Nanobody binding to a Stenotrophomonas DUF5071 protein

The target, a DUF5071 domain-containing protein from Stenotrophomonas, presents a mostly helical site where hydrocarbon side chains lie among charged and polar ones. Covering hydrocarbon is favorable, but stripping water from a polar group costs energy unless a new partner replaces it. A binder has to manage both with the same few loops. All structures and binding effects here are computed rather than measured, and may be mistaken.

Target sequence: MADDELRDAIINGIRTLLLSEPECREGMAQWNSDAATIKRLMMLDRGAVGVPHELWHYLDDVDIRVKDRDYAKAQIEHVEDLIRQWTSCNE

Starting nanobody: EVQLVESGGGLVQAGGSLGLSCSASGLNIALYDLGWYRQAPGKQREFVARITTRGTTNYADTVKGRFTISRDNAKNTVYLQMNSLKPEDTAVYYCSSSILDVYEYWGQGTLVTVSS

Here is the predicted structure of the unmutated complex.
Amino acid sequence: MADDELRDAIINGIRTLLLSEPECREGMAQWNSDAATIKRLMMLDRGAVGVPHELWHYLDDVDIRVKDRDYAKAQIEHVEDLIRQWTSCNE
Amino acid sequence: EVQLVESGGGLVQAGGSLGLSCSASGLNIALYDLGWYRQAPGKQREFVARITTRGTTNYADTVKGRFTISRDNAKNTVYLQMNSLKPEDTAVYYCSSSILDVYEYWGQGTLVTVSS
């Protein structure tokens, strides 16, 4: 598996999850199922892709985000910036 | 549980049209590349069409210009529009979903019969 293909699949997954953030506990089960799929992709990285640790926190923190909107806003903006930088480095 | 369920198969006259759909449950198709394959009796399963997460399509030479794959992520559904059908298109049609070569799911299939 090429490292670029793995990175692109992870980025696509994170972008998809960002568009479907649950506003409350309803919807968290499906979101977490999707997040688990992306975490399994991230587990395939042997270090060459260089998955930022912040993406693990993002995928794990949805229960915190539905309770704390200031935390959610800050984390989502950080992840959006991270993804933008990651995509630009390959273009 | 992940399920892909095809529908829309049936009997149609040569030259006719038929639309297939594949509804997904237990997965979010927005994360997956999607495809259609077919298997005629006594033959190996063959590729028909694929659509990536970014919307790029690819078709088998035998169906180019006649078949169109599309996806509706909001409805969690992938479609195959089949026009100008020929008896040679008779087969069981399967939808599939995959991420790279790592995660792969298949439907149970829907029969399309094209009579002359």

Numbering is sequential along each chain and follows no antibody scheme. At the start, the binder's CDR1 loop meets target T16 and D34, CDR2 meets target N12, and CDR3 lies against target M1, E5, L6, A9, R40, L41 and L44. Every mutation is made in the binder, and each design is compared with the working design, the best one so far.

Design 1. When N28→K is introduced in CDR1, predicted binding is weakened. Binder N28 rests against target D34 and hydrogen-bonds to it, whereas the lysine variant cannot be placed reliably. Lysine might seem a natural partner for aspartate, but its length may suit this spot less well than a short amide.

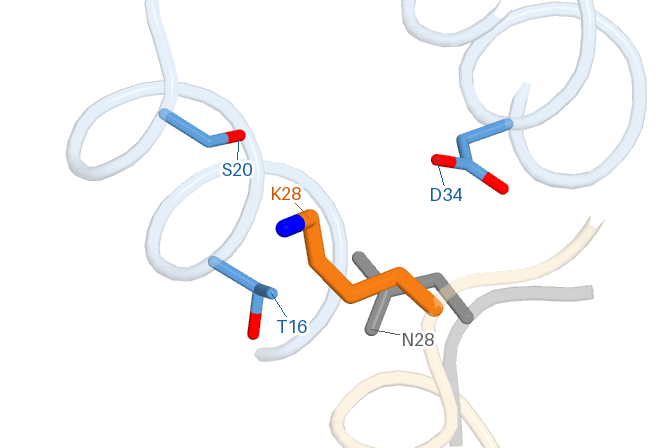
N28→K near target T16, S20 and D34, with the old side chain gray, the new one orange and target residues blue. Only one of the repeated predictions is pictured each time, with dashes for its possible hydrogen bonds; a bond that most other predictions lack is treated as absent in the text.

Design 2. Following T53→V and T56→S in CDR2 and Y103→F in CDR3, the binder is predicted to bind more strongly. Binder F103 keeps the tyrosine's contacts with target R40 and L41 and adds T37, perhaps settling more easily without the hydroxyl. Binder V53 only grazes target N12, which threonine lay against, and position 56 makes no lasting contact either way. The credit cannot be divided, and all three mutations enter the working design.

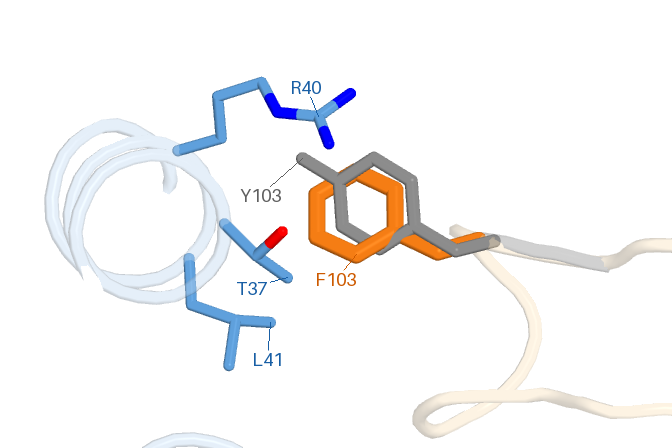
Y103→F beside target T37, R40 and L41.

Design 3. With L31→I, Y32→T and V53→M together, the binder is expected to fall far behind the working design. Binder L31 had rested on target T16 and D34, while Y32 and V53 brushed target T37 and N12. No dependable bound arrangement emerges. Both new CDR1 residues branch close to the backbone and could distort the loop, though none of the mutations is isolated.

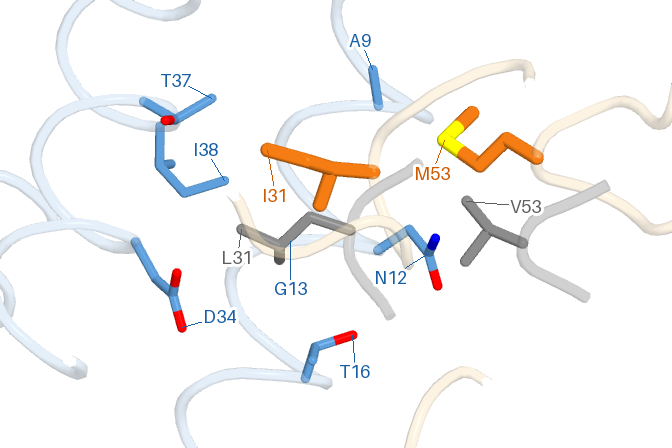
L31→I and V53→M, with target N12, T16 and D34 among the residues shown.

Design 4. When it comes to N28→S with L100→M and Y105→F in CDR3, predicted binding gets worse. Binder S28 hydrogen-bonds to target D34, now through the backbone too, but no longer nestles against it. Binder M100 retains target E5, L6 and A9 but loses M1. Position 105 gives up its light touch on target R40, and binder V102 leaves target L44. The added hydrogen bond seems not to repay the thinner packing.

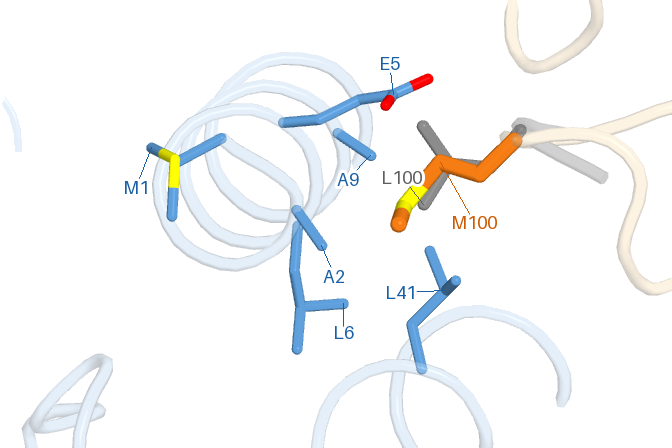
L100→M among target M1, E5, L6, A9 and L41.

Design 5. With Y32→H in place, the binder appears to underperform the working design. The tyrosine's faint contact with target T37 disappears, while binder V53 closes on target N12. These small changes hardly explain the result, and tyrosine may matter mainly for supporting CDR1.

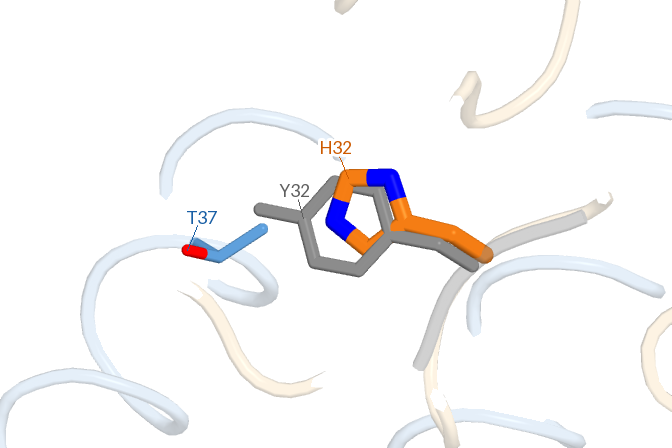
Y32→H near target T37.

Design 6. When N28→R, L31→I and V102→F are introduced, predicted binding is greatly weakened. The original residues met target D34, T16 and L44, and the variant's placement is too uncertain to show what survives. Another long cation at binder position 28 echoes design 1, but the other mutations could also be responsible.

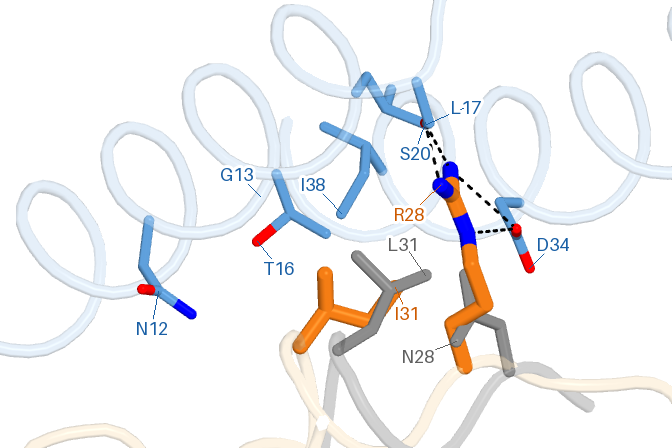
L31→I and N28→R near target T16, S20 and D34.

Design 7. Following F103→Y and Y105→R, the binder is predicted to bind more weakly. The restored tyrosine keeps target R40 but loses T37 and L41. Binder R105 makes no lasting contact where tyrosine brushed target R40, and the like charges may repel. Binder N28 also lets go of target D34, and V102 of target L44, suggesting a shift across the interface.

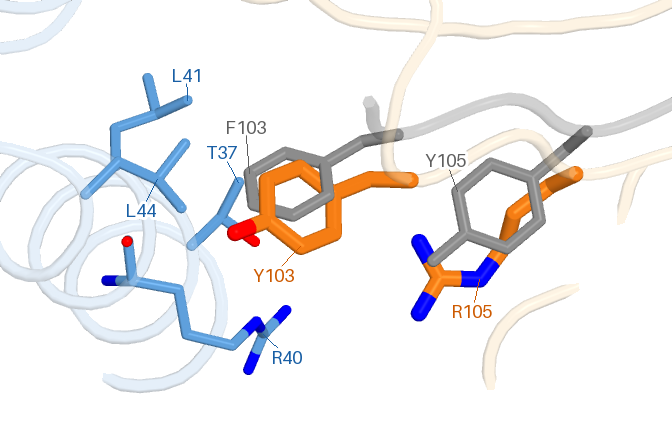
F103→Y and Y105→R with target T37, R40, L41 and L44.

Design 8. As long as A30→P, Y32→S and L100→F are included, the binder is expected to trail the working design badly. Binder A30 and Y32 had skimmed target T16 and T37, and L100 had covered target M1, E5, L6 and A9. The new complex is poorly defined. Proline restricts the backbone, serine removes a ring and phenylalanine adds bulk, any of which could spoil the fit.

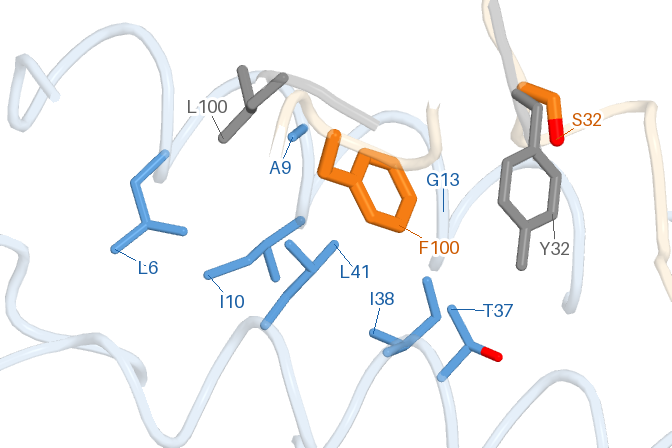
L100→F and Y32→S overlaid on the working design's pose, near target L6, A9, T37 and L41.

Design 9. As for N28→K, L31→I and R54→H, predicted binding gets much worse. Binder K28 lies against target D34 but hydrogen-bonds to it only through the backbone. Binder I31 keeps target T16 and trades D34 for G13, while V53 gains target N12 and V102 loses target L44. Removing binder R54 takes a positive charge away from target R15, yet any relief seems outweighed, perhaps by the altered hold on D34.

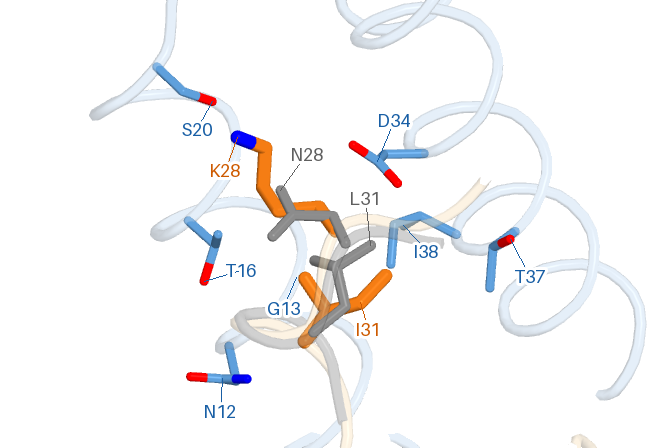
L31→I and N28→K around target G13, T16 and D34.

Design 10. With D33→L in CDR1 and S98→R in CDR3, the binder appears far weaker than the working design in the prediction. Neither original residue holds a contact with the target, and the variant finds no reliable placement. Contacts offer no explanation, though larger side chains might disturb the loops from within.

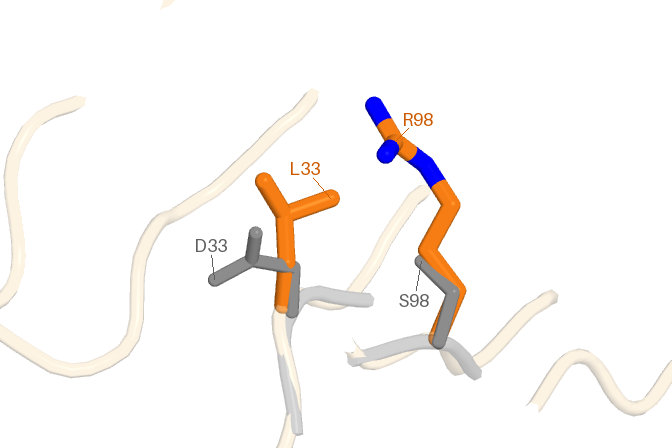
D33→L and S98→R, with no target residue close enough to draw.

Design 11. When Y32→F and F103→V are introduced, predicted binding drops sharply. Binder Y32 had grazed target T37, and F103 had lain across target T37, R40 and L41. The variant's position is uncertain, so we cannot separate the missing hydroxyl at 32 from the branched side chain at 103.

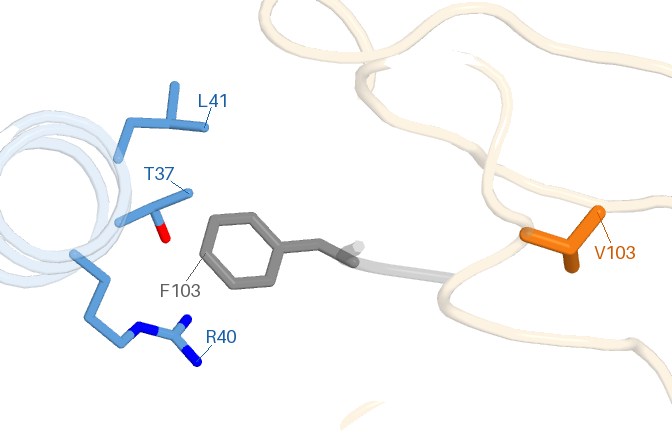
F103→V overlaid on the working design's pose, beside target T37, R40 and L41.

Design 12. Following R54→K and F103→N, the binder is predicted to bind much more weakly. Binder K54 brushes target N12 instead of approaching R15, and N103 loses all the ring's contacts. Binder Y32 gains a hydrogen bond to target T37, and E104 a salt bridge to target R40, but L100 leaves target A9 and V102 leaves target L44. Polar gains again seem a poor exchange for nonpolar packing.

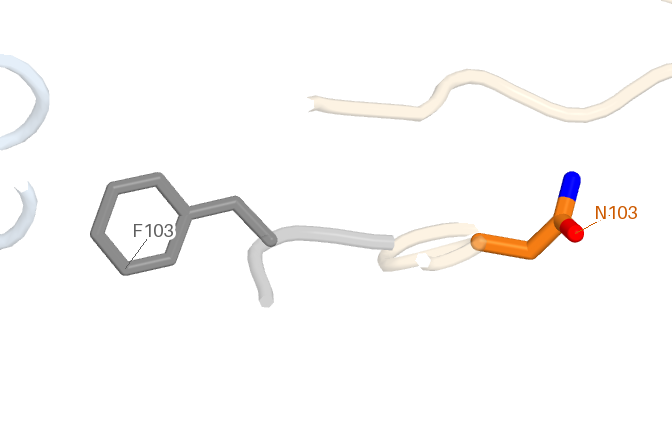
F103→N, with the earlier binder overlaid on the new pose and no target residue close enough to draw.

Design 13. With L27→T in CDR1, the binder is expected to outbind the working design. Leucine made no lasting contact, whereas threonine, with its short hydroxyl-bearing side chain, hydrogen-bonds to target D34. Binder N28 trades its earlier hold on D34 for a backbone hydrogen bond, and A30 forms a backbone hydrogen bond to target N12. Binder V53 settles against N12, and R54 is no longer close to target R15. One mutation seems to reseat both loops, and it is carried forward.

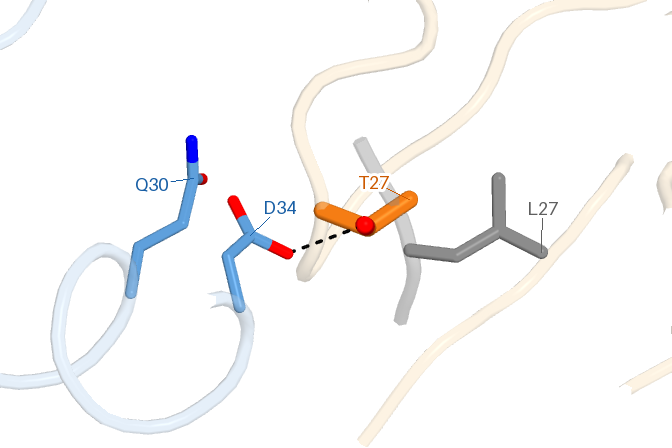
L27→T near target Q30 and D34.

Design 14. When it comes to I99→L in CDR3, predicted binding stays about where it was. Both isomers lie against target L41, which seems to accept either shape. The working design keeps isoleucine.

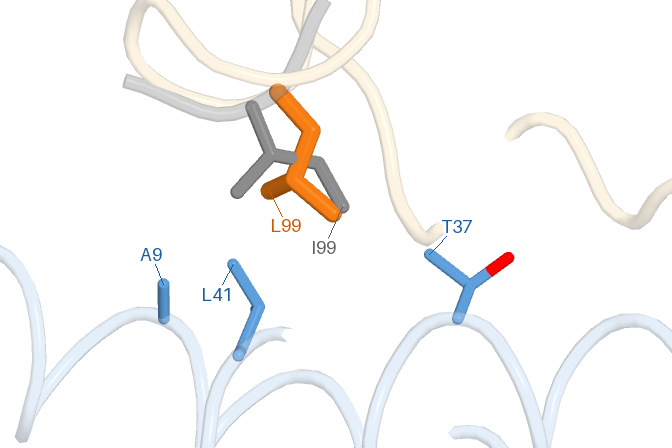
I99→L near target A9, T37 and L41.

Design 15. With T27→L and L31→K in place, the binder appears to lag far behind the working design in the prediction, and its placement is unreliable. The reversal removes the hydroxyl that bonded to target D34. Binder L31 had been tucked among target G13, T16, D34 and I38, where a charged lysine would probably be costly to bury.

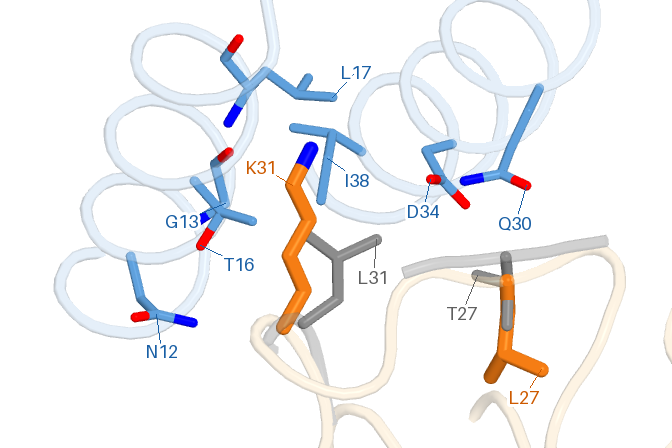
L31→K and T27→L overlaid on the working design's pose, near target G13, T16, D34 and I38.

Design 16. When I99→L and F103→A are introduced, predicted binding is improved. Binder L99 still meets target L41. Binder A103 abandons the ring's contacts with target R40 and L41 and just brushes T37, but L100 now reaches L41, and V102 reaches both R40 and L41. Since I99→L alone changed little, alanine is the likelier cause, perhaps by letting its neighbors move closer. Valine and asparagine at 103 came with other mutations and before T27, so they are not clean comparisons. Both mutations join the working design.

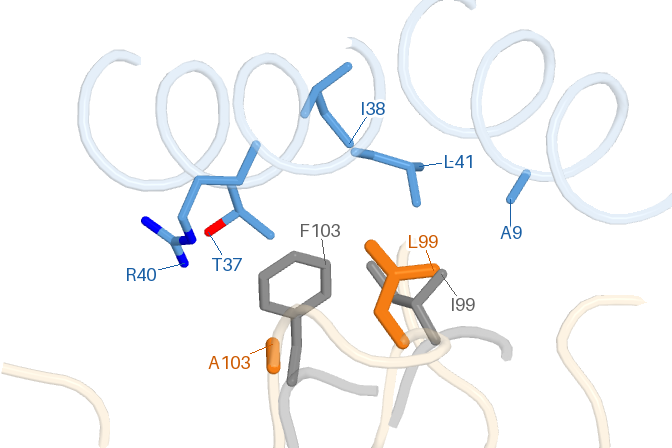
I99→L and F103→A beside target T37, R40 and L41.

Design 17. Following Y32→H and L100→I, the binder is predicted to bind far more weakly. Binder Y32 had skimmed target D34 and T37, and L100 had spanned target M1, E5, L6, A9 and L41. No trustworthy complex results. Histidine was already unfavorable in design 5, and isoleucine's different branching may add to the damage.

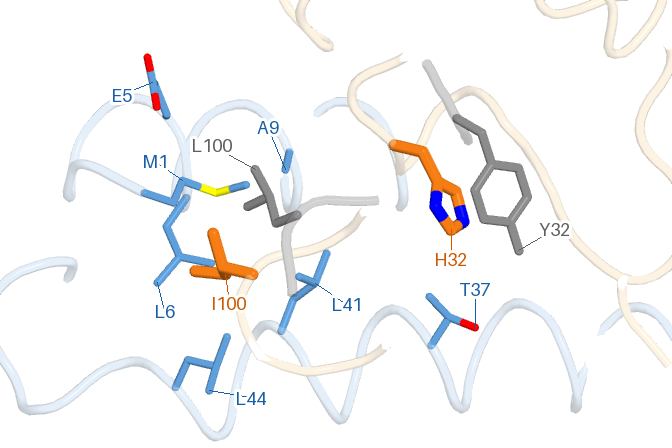
L100→I and Y32→H with target M1, L6, A9, T37 and L41.

Design 18. With G26→R in CDR1, the binder is expected to track the working design closely. Like glycine, arginine only grazes target Q30, S33 and D34, so a nearby opposite charge seems to earn little. The mutation is not kept.

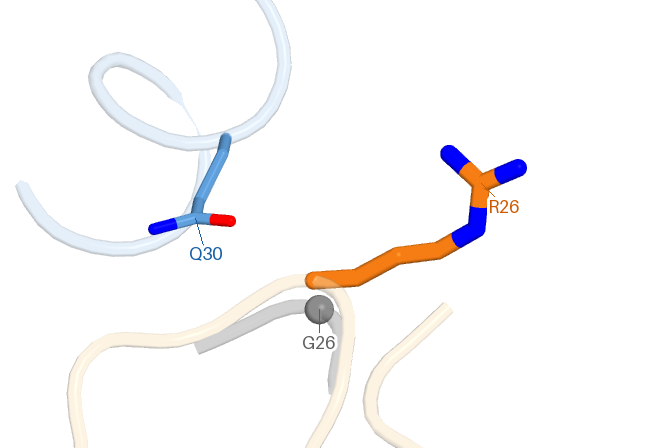
G26→R near target Q30.

The best overall is design 16, predicted to bind far better than the start. It carries L27→T, T53→V, T56→S, I99→L and Y103→A, the last by way of phenylalanine, and its interface is modelled with confidence.

Final nanobody: EVQLVESGGGLVQAGGSLGLSCSASGTNIALYDLGWYRQAPGKQREFVARITVRGSTNYADTVKGRFTISRDNAKNTVYLQMNSLKPEDTAVYYCSSSLLDVAEYWGQGTLVTVSS

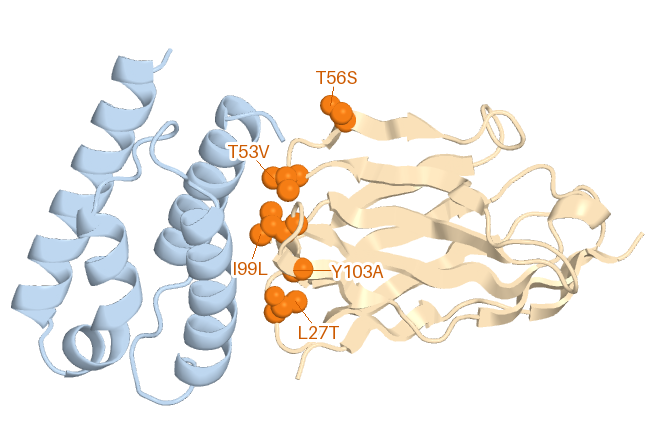
The final complex, with the target pale blue, the binder pale orange and side chains that differ from the start as orange spheres.

At the polar part of this site, the predictions favor short hydrogen-bonding groups. Binder T27 and the backbone at N28 engage target D34, while the backbone at A30 engages target N12, with V53 alongside. Binder L31 fits against target G13, T16 and D34, and Y32 is worth keeping despite its sparse contacts.

Around target L41, they favor aliphatic side chains: leucine or isoleucine at binder position 99, leucine at 100 to reach target M1, E5, L6 and A9 as well, and valine at 102 against target R40 and L44, with a backbone hydrogen bond to R40. Alanine at 103 appears to leave these residues room.

The predictions argue against long cations at binder position 28, replacing L31, Y32 or L100, and enlarging D33 and S98 together, although most of those mutations were tested only in combination. They also discourage gaining a polar contact at the expense of CDR3 packing.